The starting design is an antibody Fv modelled against a putative acyl carrier protein from Actinomycetes, which it meets through CDR-H2, CDR-L1 and CDR-L3. Every structure and binding outcome here is computed, not measured.

Starting design: VH: QVQLVQSGAEVKKPGSSVKVSCKASGGDFSKSQISWVRQAPGQGLEYLGYIATLLDNTNYNEKFKGRVTITADKSTSTAYMELSSLRSEDTAVYYCARANYGSDSEPKTFDVWGQGTMVTVSS VL: DVVMTQSPLSLPVTLGQPASISCRSSQSFLSIILLYRLNWFQQRPGQSPRRLIYKLSTRDSGVPDRFSGSGSGTDFTLKISRVEAEDVGVYYCMQMLQLQRTFGQGTKLEIK

Target: MSSEFSIDDLKRILAEGAGGENELTGDIEDVAFEDLGYDSLALLETGSRIGREYGVEFEDTAFVDVDTPRDLVDVVNAHLPAHAARG

Computed backbone of the complex, before any changes:
């Protein structure tokens, strides 16, 4: 089984790129990114970092409907080669 | 259908505070973002800040940080904006607006506005 | 802060003629996700603002098809193909790139 991208993986990446200290503990999967303090510029940067770290190319439109961490985790997993092959 | 109904007009003296309410009906207030925008007479729209009601997170326009406080009462589906140390230039119509992003919709961004609350600051 | 600059600030138009309102941003909207953070509002005399266009070019419910939005980079345009009397009011662009939203100064459309 290939590795999946997790909410904890996302929390790590968000913490590394965030300018201010944002508390990402607890059940944040369904909290809008803007409510967590991440605007659209931060979301775009996060996607870029994920792409470099996991070797995935995302189309410009991949994140258009991403509002929450769960949405982003789902988009990333849909683009992972092993996950896409099973899917 | 979501509606936002605001409290009535206020006349205040310089140095005092005002608290404007915004009662939401319809939708899920507990998963909402309520924004506040003001408009001085003959002027444009100026963003003040918001509250995201799920976690009670707030974001304020830096121009007003320290003077503005935005809160919410989930039990009454009501958001509040309090502006302290009032000056004559704070005379404006104050609007609340929904900017709820929820996991299922971006179309709910500033799509519903309250009727506005006139706050007049005069000596 | 992202500054949104509208032009013209005053726009007198003859009924039935087209109108065009420009909005320029101090921050470039470099991708589709960023472009979708541009919105337009209409404020008729004595009324609250009303969302007109969201996601750059999508008309809100009940907005006539004579309204269209477009743009890229830093330059955005709201067009009205044929101005009607009900279109009188002030039009604002707004960016949602950052949590601190900013509006343009407004463009007052009048019938001359």

Binder residues carry H: or L: for the heavy or light chain, and unprefixed residues are the target's. Numbering is sequential along each chain.

CDR-H2 lies against V31, E34 and D35. CDR-L1 covers two helical stretches, around S40 to L44 and T61 to V64. CDR-L3 runs along E34, G37, D39 and S40. Each mutant is built on the running best, initially this design.

The L:Q98G mutant is predicted to bind the target worse than the start. L:Q98, in CDR-L3, only grazes D39 and L41, yet with glycine there the binder cannot be placed confidently. Such light contacts do not explain the loss, though glycine may make the loop too flexible. Glutamine stays.

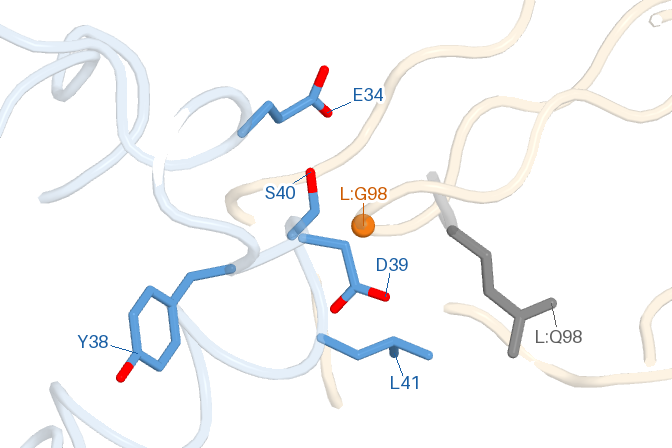
L:Q98G overlaid on the earlier pose near D39 and L41, with the old side chain gray, the new residue orange and target residues blue. The close-ups each come from a single predicted structure, whose polar contacts are dashed; the text counts only contacts that most of the models share.

L:I33L renders the binder more potent in the prediction. Isoleucine at this CDR-L1 position touches F63, whereas leucine also reaches L43 and L44, and neighbouring L:I32 gains a backbone hydrogen bond to D60. Leucine's shape seems to fit this hydrophobic patch better. The mutant becomes the running best.

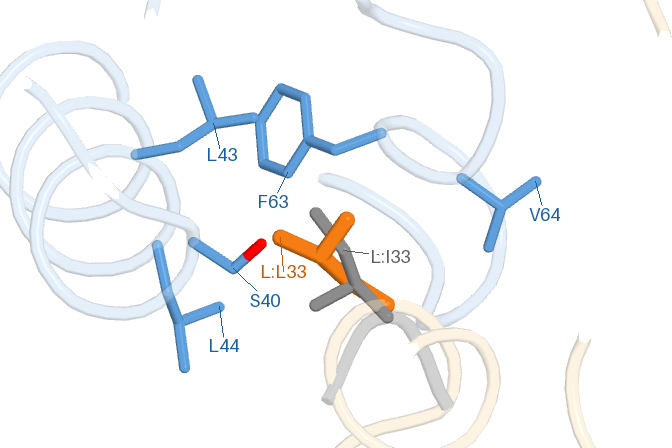
L:I33L beside L43, L44 and F63.

If the binder takes on L:L99G, its engagement with the target is expected to be severely impaired. The CDR-L3 leucine rests against E34, G37 and D39, and the glycine mutant has no reliable docking position. Removing the side chain probably costs both packing and loop stiffness, so leucine is retained.

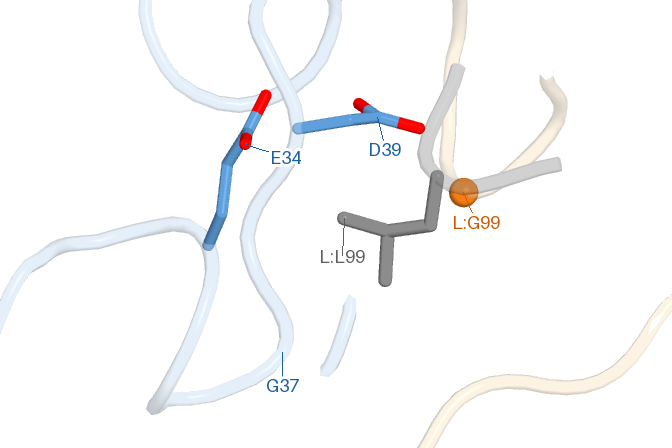
L:L99G overlaid on the earlier pose, with E34, G37 and D39.

The computed effect of L:L97K on binding is strongly detrimental, and it is dropped. L:L97, also in CDR-L3, forms a backbone-to-backbone hydrogen bond with S40 and leans on L41. With lysine, the model finds no convincing arrangement. Lysine could make the same backbone bond, so the likelier problem is a charge beside nonpolar L41.

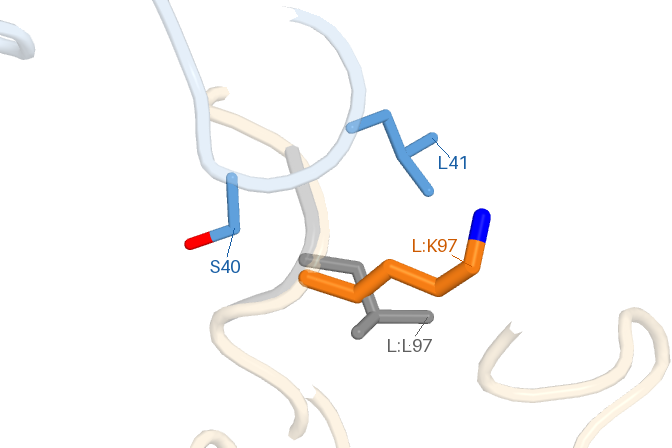
L:L97K overlaid on the earlier pose, with S40 and L41.

Following L:R37N, the binder is predicted to hold the target less tightly. The CDR-L1 arginine hydrogen-bonds to S40 and lies against it, while the mutant's placement is uncertain. Asparagine can donate hydrogen bonds too, but may be too short to span the gap. Arginine stays.

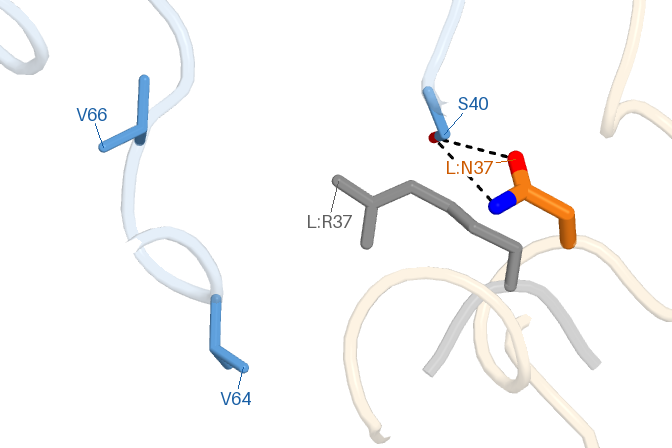
L:R37N with S40, V64 and V66.

H:N57R leaves the design a stronger binder in the model. Both residues at this CDR-H2 position hydrogen-bond to the D35 backbone, but arginine also lies along L36. That added packing may account for the gain, and a positive charge plausibly suits this acidic stretch. It joins L:I33L in the running best.

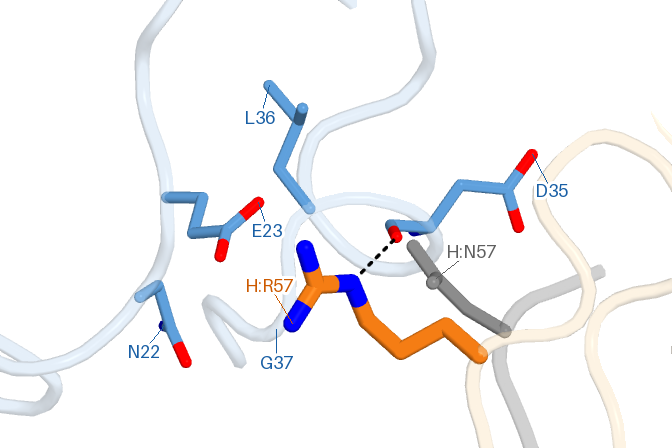
H:N57R beside D35, L36 and G37.

The H:G102Y mutant is predicted to bind better. Glycine in CDR-H3 merely brushes D67. Tyrosine covers V31, A32 and D35, and hydrogen-bonds to D35 and the A32 backbone. Elsewhere, H:Q33 gains a hydrogen bond to the E34 backbone, while L:L99 loses its contact with E34. A broad ring with a polar tip appears well matched to this partly nonpolar, partly acidic surface, and the substitution is carried forward.

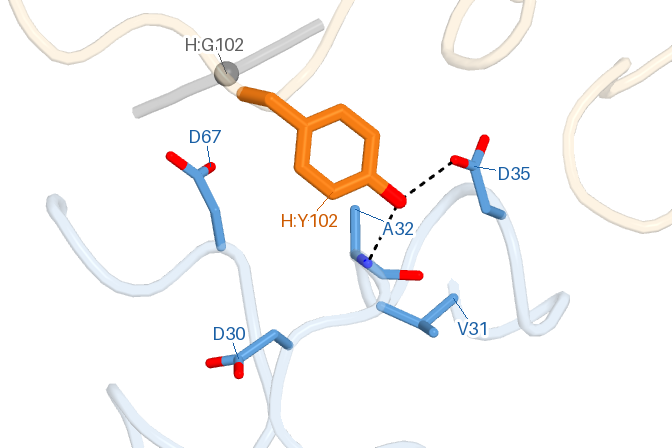
H:G102Y with V31, A32, D35 and D67.

L:L33Y lowers the binder's predicted potency. Tyrosine keeps leucine's contacts with L43, L44 and F63 and adds S40 and V64, so touching more residues is no guarantee of improvement. The ring may crowd the patch, or its hydroxyl may be poorly accommodated. Leucine remains.

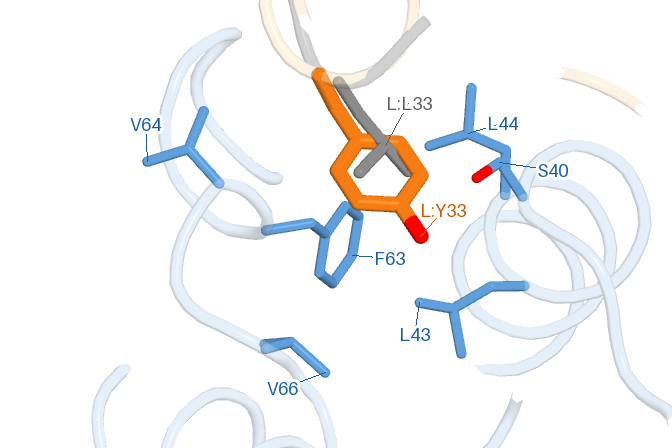
L:L33Y among S40, L43, L44, F63 and V64.

If the binder takes on H:Y102V, its engagement is expected to be impaired. Valine gives up tyrosine's packing and hydrogen bonds and only skims D67. L:L99 regains E34, but H:Q33 loses its bond to the E34 backbone and H:Y101 loses contact with A32. A small hydrophobic residue apparently cannot stand in for tyrosine, which is kept.

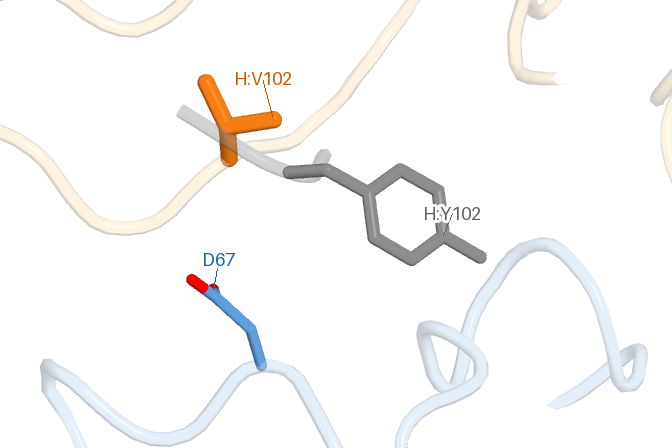
H:Y102V near D67, with the previous binder overlaid on the new pose.

The modelled effect of H:Y101F on binding is about neutral. This CDR-H3 tyrosine sits against A32 and E34, and phenylalanine retains the E34 contact alone. The hydroxyl and the A32 contact therefore seem to contribute little. The running best is unchanged.

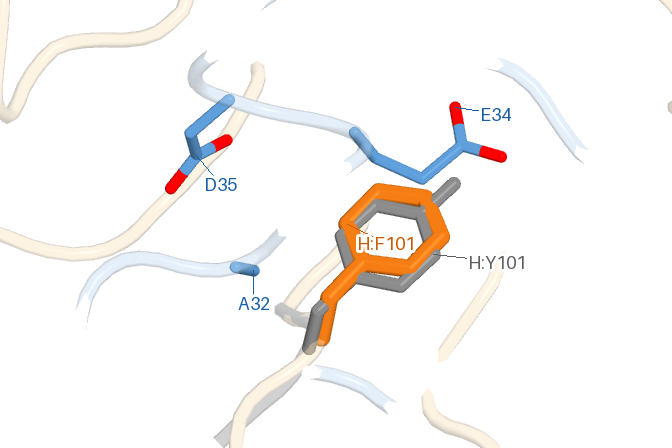
H:Y101F beside A32, E34 and D35.

Following L:L33V, the binder is predicted to bind about as tightly as the running best, which keeps leucine. Valine holds L44 and F63 and trades L43 for V64, while H:R57 gains a hydrogen bond to the L36 backbone. Valine branches near the backbone just as isoleucine does, so branching alone cannot explain isoleucine's poorer showing. Bridging L44 and F63 with a compact side chain may matter more.

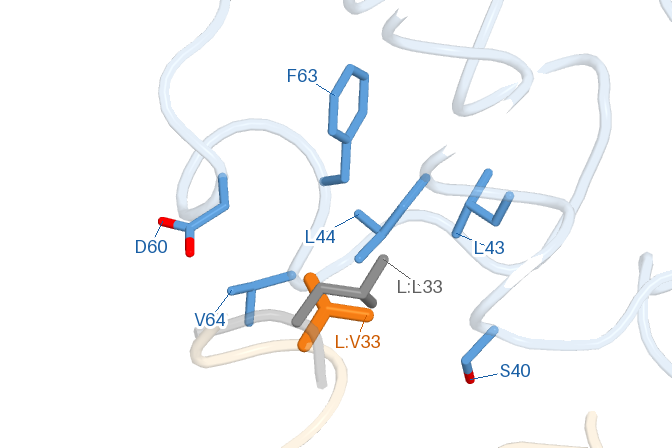
L:L33V among L43, L44, F63 and V64.

H:Y102S leaves the design a weaker binder by prediction, and is not kept. Serine, like valine here, scarcely reaches D67 and makes none of tyrosine's contacts. The bond from H:Q33 to the E34 backbone goes, as does the packing of H:Y101 against A32 and E34. New contacts from H:S103 to D65 and L:L99 to E34 do not compensate. A hydroxyl without the ring's reach seems insufficient.

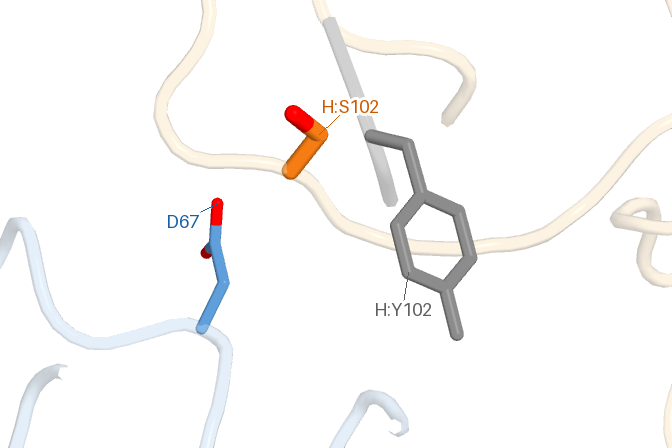
H:Y102S near D67, with the previous binder overlaid on the new pose.

The L:R101S mutant is predicted to bind far worse. L:R101, in CDR-L3, forms a salt bridge with E34, and with serine no trustworthy complex emerges. Serine has neither the charge nor the length for that pairing, which suggests the bridge is an anchor. Arginine is retained.

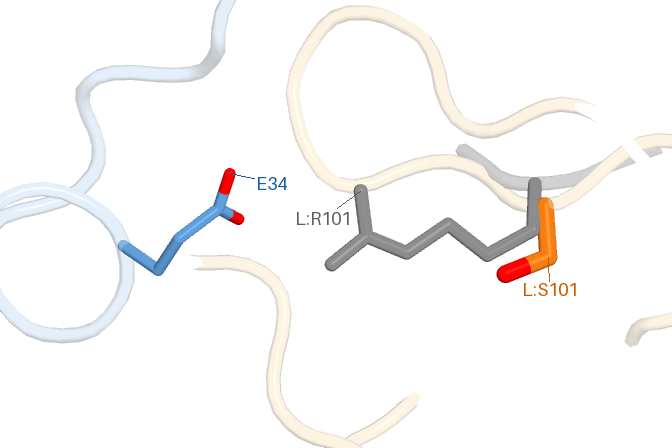
L:R101S overlaid on the earlier pose, with E34.

L:Y36F renders the binder neither appreciably more nor less potent in the model. Either ring at this CDR-L1 position rests on V64, a nonpolar contact with no apparent need for a hydroxyl. The running best keeps tyrosine.

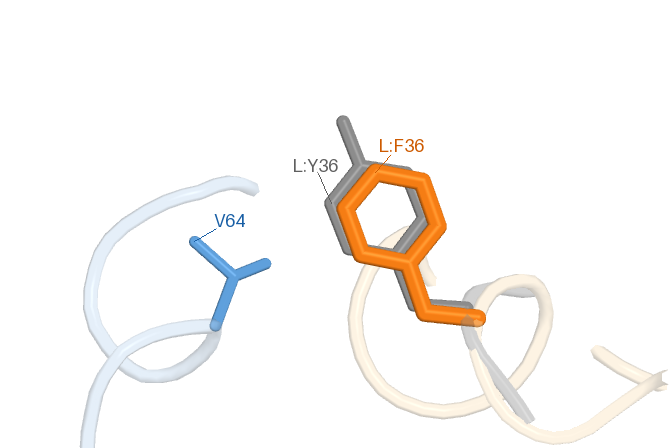
L:Y36F beside V64.

If the binder takes on L:R37L, its engagement is expected to be greatly impaired, so arginine stays. Leucine's side chain cannot replace the hydrogen bond to S40, and the mutant cannot be positioned with confidence. Together with L:R37N, this suggests the position needs both length and a polar end.

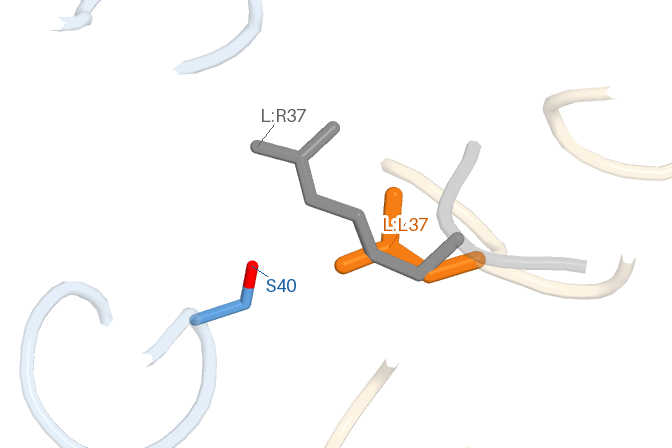
L:R37L overlaid on the earlier pose, with S40.

The best design overall is L:I33L/H:N57R/H:G102Y. It has a confidently modelled interface and is predicted to bind far better than the start.

Final design: VH: QVQLVQSGAEVKKPGSSVKVSCKASGGDFSKSQISWVRQAPGQGLEYLGYIATLLDRTNYNEKFKGRVTITADKSTSTAYMELSSLRSEDTAVYYCARANYYSDSEPKTFDVWGQGTMVTVSS VL: DVVMTQSPLSLPVTLGQPASISCRSSQSFLSILLLYRLNWFQQRPGQSPRRLIYKLSTRDSGVPDRFSGSGSGTDFTLKISRVEAEDVGVYYCMQMLQLQRTFGQGTKLEIK

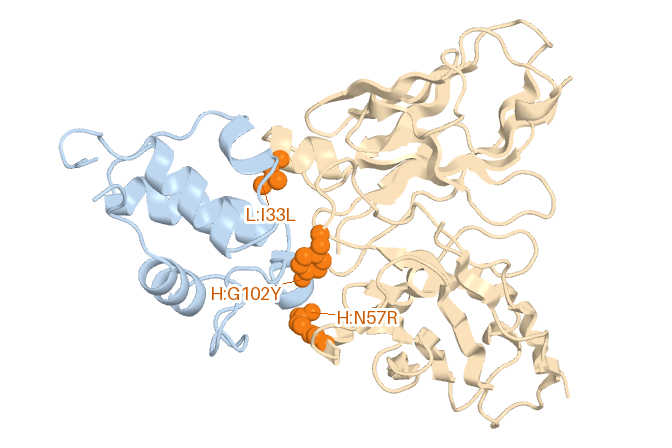
The final complex, with the target pale blue, the binder pale orange and the side chains of L:I33L/H:N57R/H:G102Y as orange spheres.

The predictions favor a binder that serves both an acidic and a hydrophobic surface on this target. Along the acidic stretch from V31 to D39, they favor arginine at L:101 to pair with E34, tyrosine at H:102 to pack and hydrogen-bond at A32 and D35, arginine at H:57 against L36, and leucine at L:99 over G37 and D39. At S40 and L41, they favor a long hydrogen-bond donor at L:37 and leucine at L:97. The hydrophobic patch around L44 and F63 takes leucine or valine at L:33 better than isoleucine or tyrosine. Tyrosine and phenylalanine serve about equally at H:101 and L:36.

The predictions argue against glycine at L:98 or L:99, lysine at L:97, small residues at H:102, and shorter, uncharged replacements for L:R37 or L:R101.